The starting design is a 63-residue helical minibinder that lies against a polypeptide deformylase family protein from Lactobacillaceae, mainly through its N-terminal loop and first two helices.

Target sequence: MYLRIKYLGMSLGILFTWKGIIMIREIIKDEAVLQQKSVPAGPGDLQIVQDLKDTLLAHKEHCVGMAANMIGFHKNIIIISLGVFNLVMINPKINKKFKPYETEEGCLSLVGTRKTKRYHSIEVTYLDEHFKQQRQTFSDFPAQIIQHELDHCQGIII

Starting binder: QNLTFENFLKEKKSEGFIKTLFIIYLRREFGFSEKEAEEEYKKFRKNKKARKKFIEEYIEPYQ

In silico complex, binder last:
């Protein structure tokens, strides 16, 4: 995907979105809203997936992951950037976790950083953007991003 | 911040990031199952030329 649009595709996507009525969502900063737990998503929520893609792209210089509640939708949908691709996870659940560590993390919605415990390696089950079940192990930075966004889904301020 | 684009640039050559991207690439572009992609990753990780080429083509251009 990225290679096909690498030249101007992402720029044209932003320009098309900007001119073509696709709206980049405002980032929620209100902690009371962010503290609400999200609920499972269904096929009727696919516009939220598109909004996450568009909003993450608009903030790519400052943000590598986003939960749907950060754009005002309390559904269990997250997106992370892998550079050439983004990875959408619907109703993600961590099944296994290994090698705990402590770190400090910030968020586009919040000021400052907060201490937290993370796992270097996790196994996640989730639905992809076509609502097909997936299971995969993640480690290092991708694992950290996923755990951070899942906390947002739980209404954890991080 | 740990979760910024600057941290992404520092972390994009980590083994966990390279593996995640490689697995997702195979599964999306070639329809591999998780098991098939994991087996291909085992071969890939031992091949220095393939790793260097993959990093140069799919990871480094995203600065």
């Amino acid at each position: 995907m990225y290679l096909r649009i690498k030249y101007l595709g992402m720029s044209l996507g932003i320009l098309f979105t900007w001119k073509g009525i696709i709206m980049i969502r405002e980032i929620i900063k209100d902690e009371a809203v962010l503290q609400q737990k999200s609920v499972p998503a269904g096929p009727g929520d696919l516009q939220i997936v598109q909004d996450l893609k568009d909003t993450l792209l608009a903030h790519k210089e400052h943000c590598v992951g986003m939960a749907a509640n950060m754009i005002g939708f309390h559904k269990n949908i997250i997106i992370i950037s892998l550079g050439v691709f983004n990875l959408v996870m619907i109703n993600p659940k961590i099944n296994k976790k290994f090698k705990p560590y402590e770190t400090e993390e910030g968020c586009l919605s919040l000021v400052g950083t907060r201490k937290t415990k993370r796992y270097h390696s996790i196994e996640v089950t989730y639905l992809d953007e076509h609502f097909k079940q997936q299971r995969q192990t993640f480690s290092d930075f991708p694992a950290q991003i996923i755990q951070h966004e899942l906390d947002h889904c739980q209404g954890i301020i991080i | 911040q740990n979760l910024t684009f600057e941290n992404f640039l520092k972390e994009k050559k980590s083994e966990g990031f390279i593996k995640t991207l490689f697995i997702i690439y195979l599964r999306r572009e070639f329809g591999f199952s998780e098991k098939e992609a994991e087996e291909e990753y085992k071969k890939f990780r031992k091949n220095k030329k393939a790793r260097k080429k993959f990093i140069e083509e799919y990871i480094e251009p995203y600065q």

Every structure and outcome here is a computed prediction, untested by experiment.

In the binder's N-terminal loop, Leu3 sits among target Glu105, Phe141, Gln144, Ile145 and His148. On the first helix, Asn7, Phe8 and Glu11 meet target Phe141. The second helix lays Phe17, Thr20, Leu21, Ile24 and Tyr25 across a hydrophobic patch formed by target Leu82, Val84, Phe85, Phe138 and Pro142, while Glu34 on the third helix pairs with target Arg135. Each variant is compared with the parent sequence, meaning the best design so far. Residues belong to the binder unless marked as the target's.

Which way does predicted affinity move with Leu3Glu/Leu21Arg/Arg27Glu? Sharply downward. The variant cannot be placed reliably, so only the old contacts offer clues. Leu3 and Leu21 both cover nonpolar target surface, where burying a charge is probably costly, and Arg27 supplies a hydrogen bond to target Gln134.

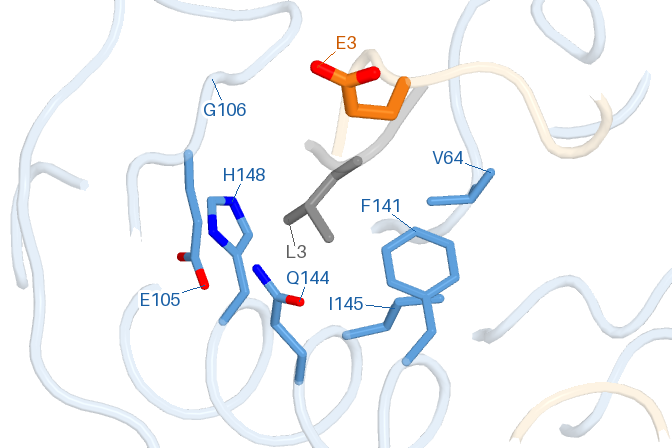
Leu3Glu is shown near target Phe141, Ile145 and His148, with the old side chain gray, the new one orange and target residues blue. Throughout, dashed lines are the polar contacts of just the one model drawn; the description keeps to bonds found in a majority of the models.

Does Ile24Thr/Glu34Gln/Arg45Lys compromise predicted binding relative to the parent sequence? No, it roughly matches it, and the parent stays. Position 24 moves from target Phe85 to Leu82, and position 45 has no lasting contact either way. Gln34 trades the salt bridge with target Arg135 for contact with target Gln136, suggesting that the charge pair is dispensable.

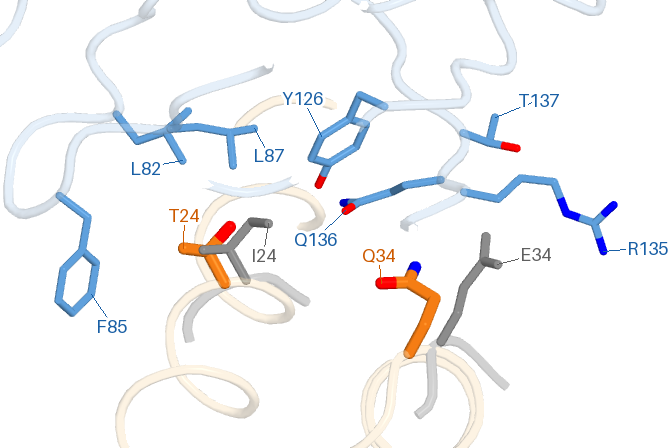
Ile24Thr and Glu34Gln appear with target Leu82, Phe85, Arg135 and Gln136.

Does Glu11Pro/Tyr25Thr/Glu34Asp impair modelled binding? Yes, and no dependable bound arrangement emerges. Proline may disturb the first helix where it meets target Phe141, threonine offers target Phe85 less surface than a tyrosine ring, and aspartate has less reach toward target Arg135.

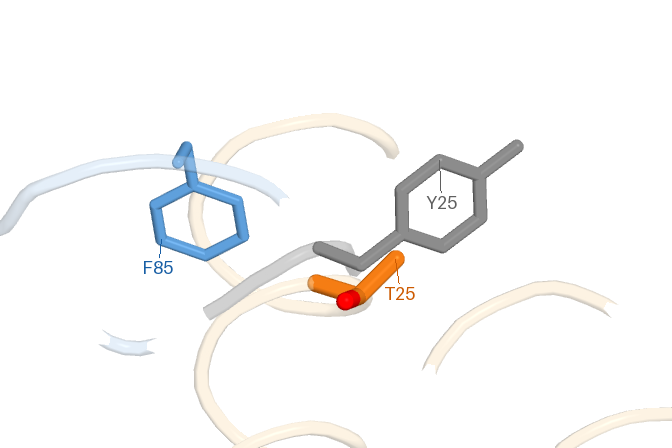
Tyr25Thr is shown beside target Phe85.

Where does expected affinity go with Gln1Tyr/Phe8Met/Gly16Leu? Downward, with the binder's placement uncertain. In the parent, Gln1 only grazes target Gly106, Phe8 lies among target Val64, Leu82, Gly83 and Phe141, and the Gly16 backbone hydrogen-bonds to target Asp140. Losing the ring or crowding that close backbone approach could each hurt.

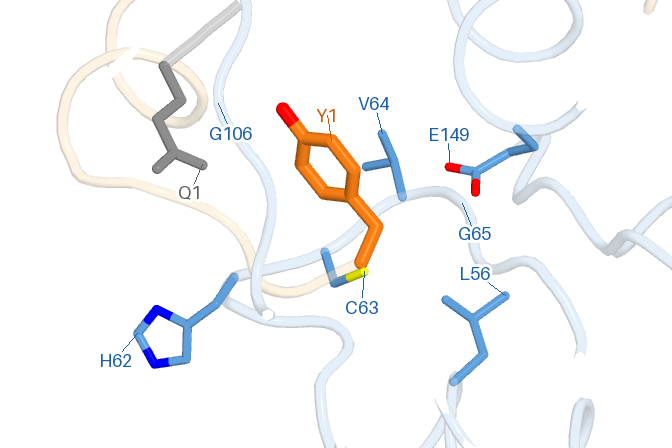
Gln1Tyr is laid onto the parent's pose near target His62, Val64 and Gly106.

Is Lys12Arg/Ile23Val/Arg27Met predicted to compromise binding? No, it is an improvement, and all three swaps enter the parent sequence. The contacts do not explain the gain. Position 12 still has no steady partner, position 23 still brushes target Gln136, and Met27 replaces a hydrogen bond to target Gln134 with only faint contact.

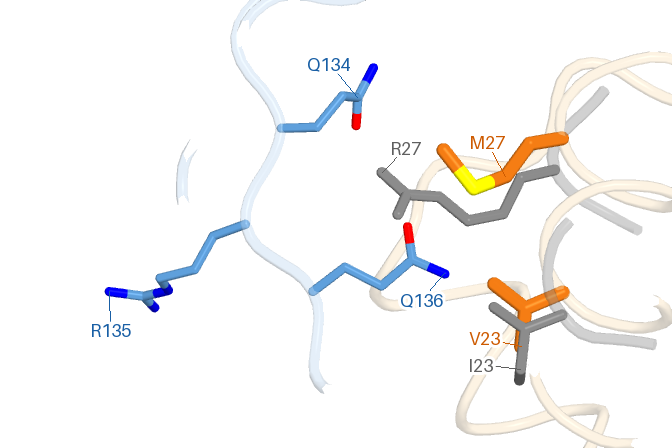
Arg27Met and Ile23Val appear with target Gln134, Arg135 and Gln136.

Does Ser14Arg/Glu38Arg/Phe54Asp impair computed binding? Yes, severely, leaving no trustworthy picture of the complex. In the parent, Ser14 rests against target Asp140 and Glu38 skims target Thr137. Phe54, on the fourth helix, has no regular target contact, so an aspartate there might instead upset the binder's own fold.

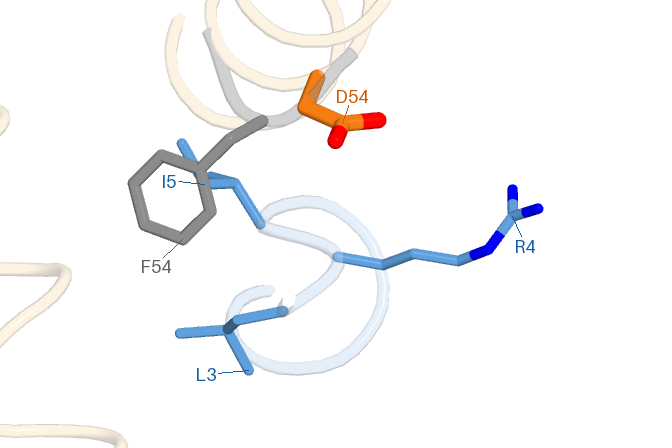
Phe54Asp is shown with target Leu3, Arg4 and Ile5.

In which direction does Glu11Tyr/Phe30Lys/Tyr58Lys move predicted affinity? Downward. Tyr11 still meets target Phe141, position 30 remains without a partner, and Lys58 keeps a light touch on target Val84 but not target Arg4. The cost may be indirect, since Phe8 loses target Val64 and Phe141, and binder Leu3 loses target Glu105.

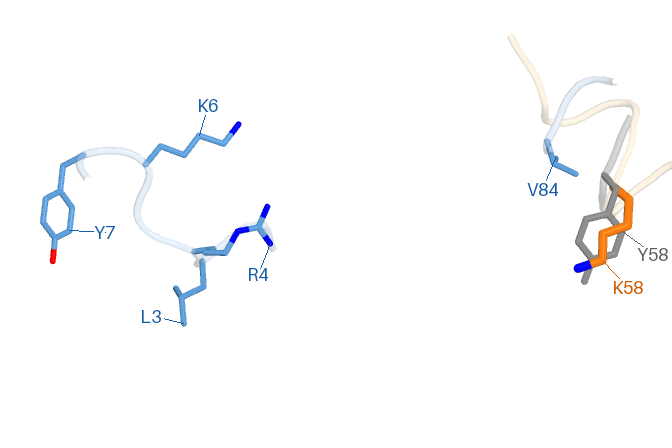
Tyr58Lys appears with target Arg4 and Val84.

Does Glu11Tyr/Phe17Val/Val23Ile compromise modelled binding compared with the parent? Yes, and the new contacts cannot be read with confidence. Phe17 normally covers target Leu82 and Pro142, a span that valine may be too small to fill. However, Glu11Tyr also appears in the previous variant and could share the blame, while Val23Ile merely restores a peripheral starting residue.

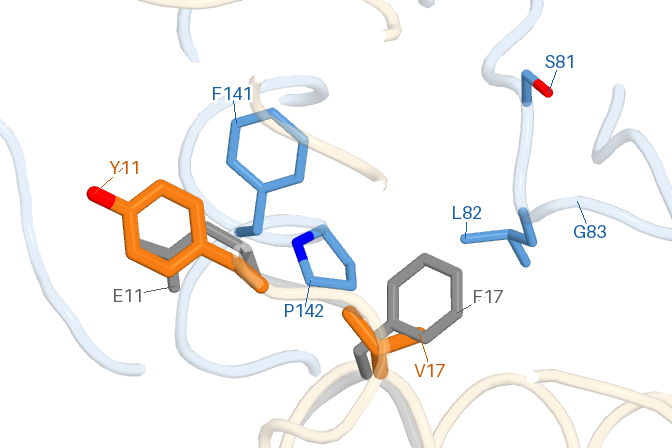
Phe17Val and Glu11Tyr are shown with target Leu82, Phe141 and Pro142.

Is Asn2Gly/Phe17Glu/Glu38Leu expected to impair binding? Yes, greatly, and the binder finds no convincing position. Asn2 and Glu38 make only glancing contacts in the parent. The likeliest problem is a carboxylate replacing Phe17 against nonpolar target Leu82 and Pro142, although that swap is not tested alone.

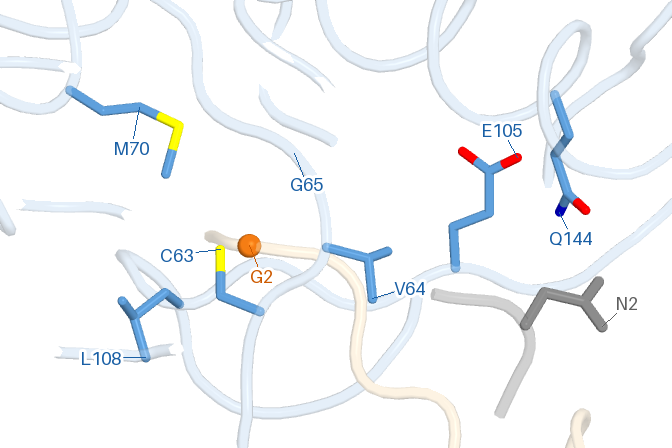
Asn2Gly is laid onto the parent's pose near target Val64, Gly65 and Glu105.

Which way does computed affinity move with Phe8Tyr/Glu11Asp/Glu29Ile? It stays about level, so the swaps are not kept. Tyr8 adds a hydrogen bond to the backbone of target Gly83, Asp11 adds one to that of target Phe141, and Ile29 settles against target Phe85. The new bonds may only repay the cost of taking polar groups out of water.

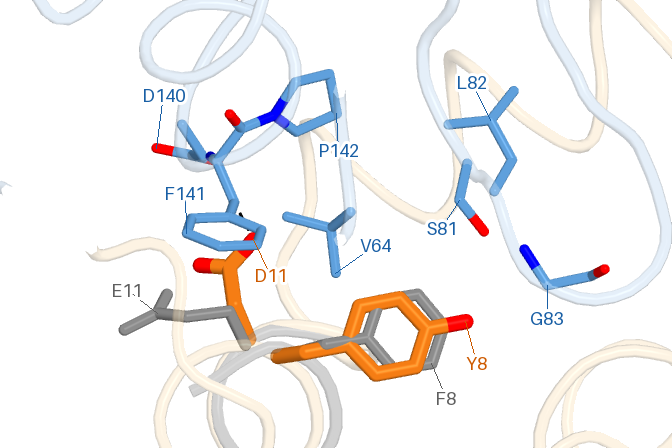
Phe8Tyr and Glu11Asp appear with target Val64, Gly83 and Phe141.

Does Phe8Leu/Ser14Asp/Arg28Phe compromise predicted binding? Yes, it falls below the parent. Leu8 retains only target Phe141 among the ring's partners, Asp14 brings a probably repulsive charge near target Asp140, and Phe28 exchanges a hydrogen bond to the target Asn86 backbone for contact with target Asp128. The binder also shifts, losing contacts at Phe5, Asn7 and Glu34.

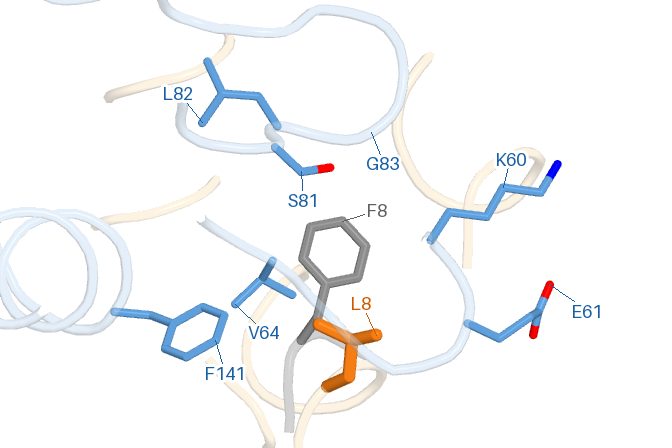
Phe8Leu is shown with target Val64, Leu82, Gly83 and Phe141.

Does Gln1Met/Glu11Met/Glu34Tyr impair modelled binding? No, it improves it greatly, and this variant becomes the parent sequence. Gln1 has no stable contact, but as the binder shifts, Met1 takes over Leu3's place against target Glu105, Gln144, Ile145 and His148. Its backbone hydrogen-bonds to target Val64, Gly65 and Glu149. Binder Asn2 and Leu3 gain backbone bonds to target Gly106 and His62, respectively.

A flexible, nonpolar methionine plausibly fills this pocket while aligning the chain for those bonds. Meanwhile Met11 keeps contact with target Phe141, and Tyr34 leaves target Arg135, stays on target Gln136 and bonds to the target Thr137 backbone, so the credit may be shared.

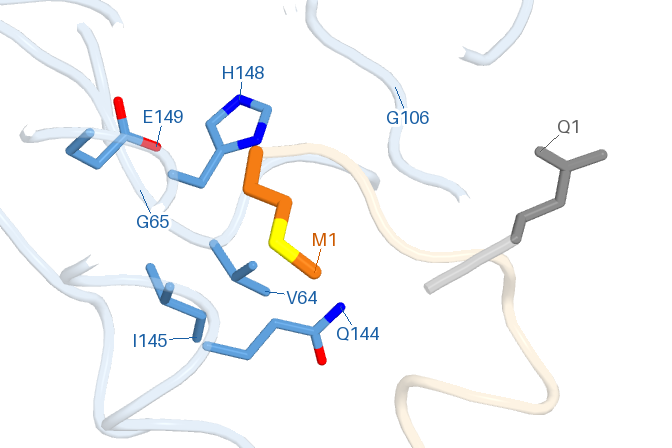
Gln1Met is shown with target Val64, Gly65, Ile145 and His148, the old binder laid onto the new pose.

Where does predicted affinity go with Phe8Leu/Gly16Leu/Lys35Glu? Far downward. Leu8 gains packing and Glu35 gains a salt bridge to target Arg135, but Leu16 loses the backbone bond to target Asp140. The binder moves, and Met1 loses its bonds to target Val64 and Gly65. Bulk at position 16 may be pushing the interface out of register.

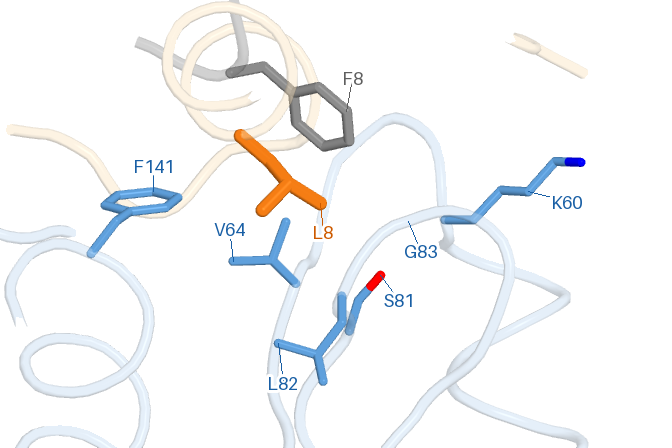
Phe8Leu appears with target Val64, Ser81, Leu82 and Phe141.

Does Tyr25Leu/Met27Lys/Arg28Lys compromise computed binding relative to the parent? Yes, it does. Leu25 still lies on target Phe85, and Lys27 gains hydrogen bonds to target Gln134 and Gln136. Lys28 rests on target Phe85 but lacks arginine's bond to the target Asn86 backbone. That loss, or the smaller side chain at 25, may outweigh the gains.

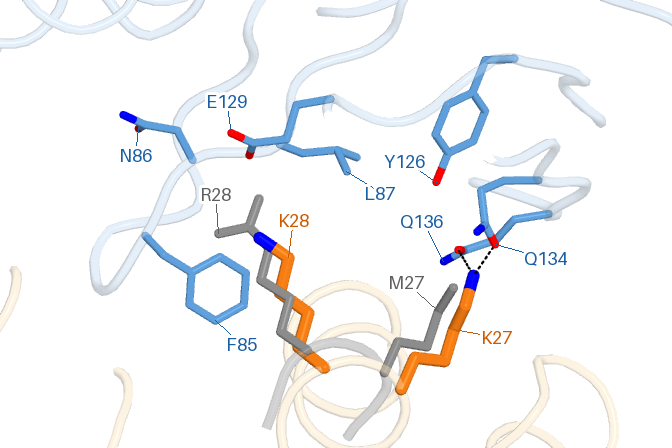
Arg28Lys and Met27Lys are shown with target Phe85, Asn86, Gln134 and Gln136.

Is Asn2Leu/Gly16Arg/Tyr62Val predicted to impair binding? Yes, heavily. Leu2 preserves the backbone bond to target Gly106. Arg16 replaces glycine's backbone bond to target Asp140 with a salt bridge, Val62 loses tyrosine's contact with target Val84, and binder Thr20 leaves target Leu82. The new charge pair apparently cannot make up for the lost fit.

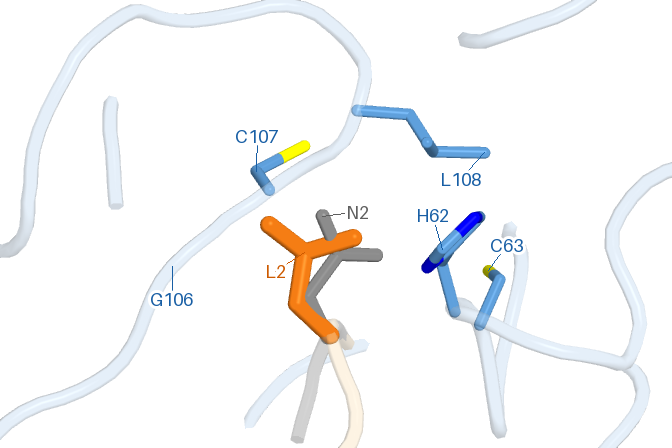
Asn2Leu appears with target His62, Gly106, Cys107 and Leu108.

In which direction does expected affinity move with Phe17Lys/Ile24Trp/Glu29Met? Steeply downward, with no reliable placement. Lysine brings charge to the contact with target Leu82 and Pro142, and tryptophan may be too large for Ile24's space against target Leu82 and Leu87. Glu29 has only a slight contact with target Phe85 to lose.

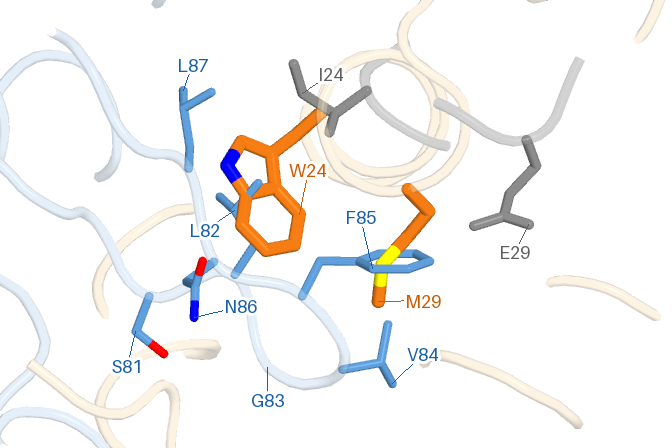
Ile24Trp and Glu29Met are laid onto the parent's pose near target Leu82, Phe85 and Leu87.

Does Met1Gln/Glu29Asp/Tyr34Glu compromise modelled binding? Yes, by a wide margin. Gln1 leaves the pocket for target Gly106, Leu3 slips back in, and the backbone bonds of Asn2 and Leu3 disappear. Glu34 also lacks the bond to target Thr137, while position 29 remains marginal. Keeping Met11 seems insufficient to hold the parent's arrangement.

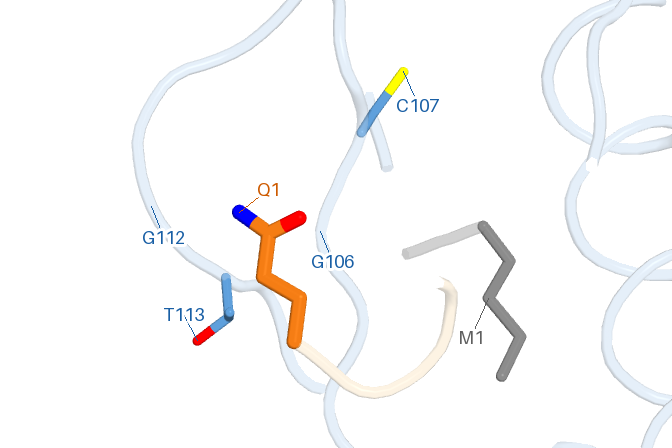
Met1Gln is shown with target Gly106 and Cys107, the old binder laid onto the new pose.

Does Met1Gln/Met11Tyr/Tyr34Glu impair predicted binding? Yes, severely. Tyr11 stays on target Phe141 and Glu34 returns to target Arg135, but Gln1 finds no lasting partner and Leu3 again takes the pocket. This repetition supports Met1 as the anchor for the N-terminal bonds, though its effect is never separated from that of Tyr34.

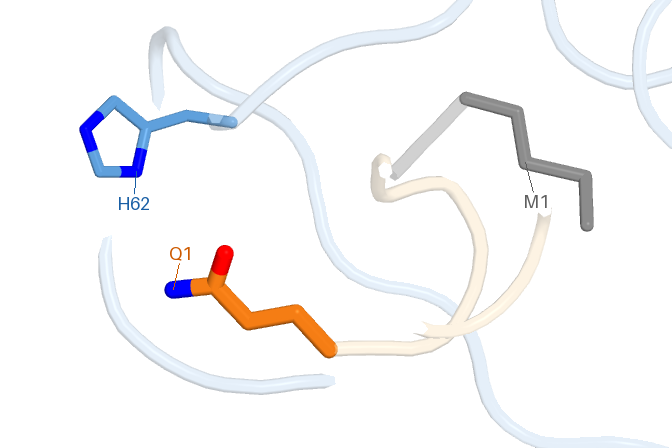
Met1Gln appears with target His62, the old binder laid onto the new pose.

The best design overall carries Gln1Met/Glu11Met/Lys12Arg/Ile23Val/Arg27Met/Glu34Tyr. It is predicted to bind far better than the start, with a confidently modelled interface.

Final binder: MNLTFENFLKMRKSEGFIKTLFVIYLMREFGFSYKEAEEEYKKFRKNKKARKKFIEEYIEPYQ

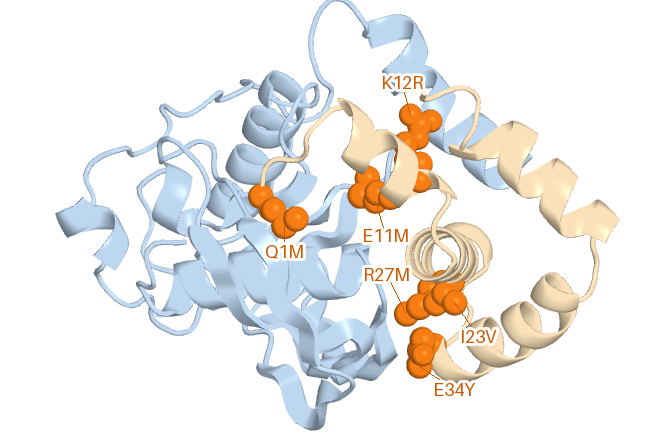
The final complex has the target pale blue and the binder pale orange, with side chains that differ from the start as orange spheres.

The predictions favor an N-terminal methionine in the pocket around target Ile145 and His148, with the first three binder residues making backbone hydrogen bonds. Alongside it come Met11 against target Phe141 and Tyr34 reaching the target Thr137 backbone. On the second helix, they favor glycine at 16 for a close approach to target Asp140, aromatic Phe17 and Tyr25 with medium-sized Thr20, Leu21 and Ile24 over the hydrophobic patch, and Arg28 bonding to the target Asn86 backbone.

Because swaps come in groups, these preferences are inferences. The predictions argue against charge on the hydrophobic face, bulk at 16, loss of the ring at 8 or 17, and proline within the first helix. Extra salt bridges and hydrogen bonds bring no predicted benefit in variants that give up the backbone contacts at 16 or 28.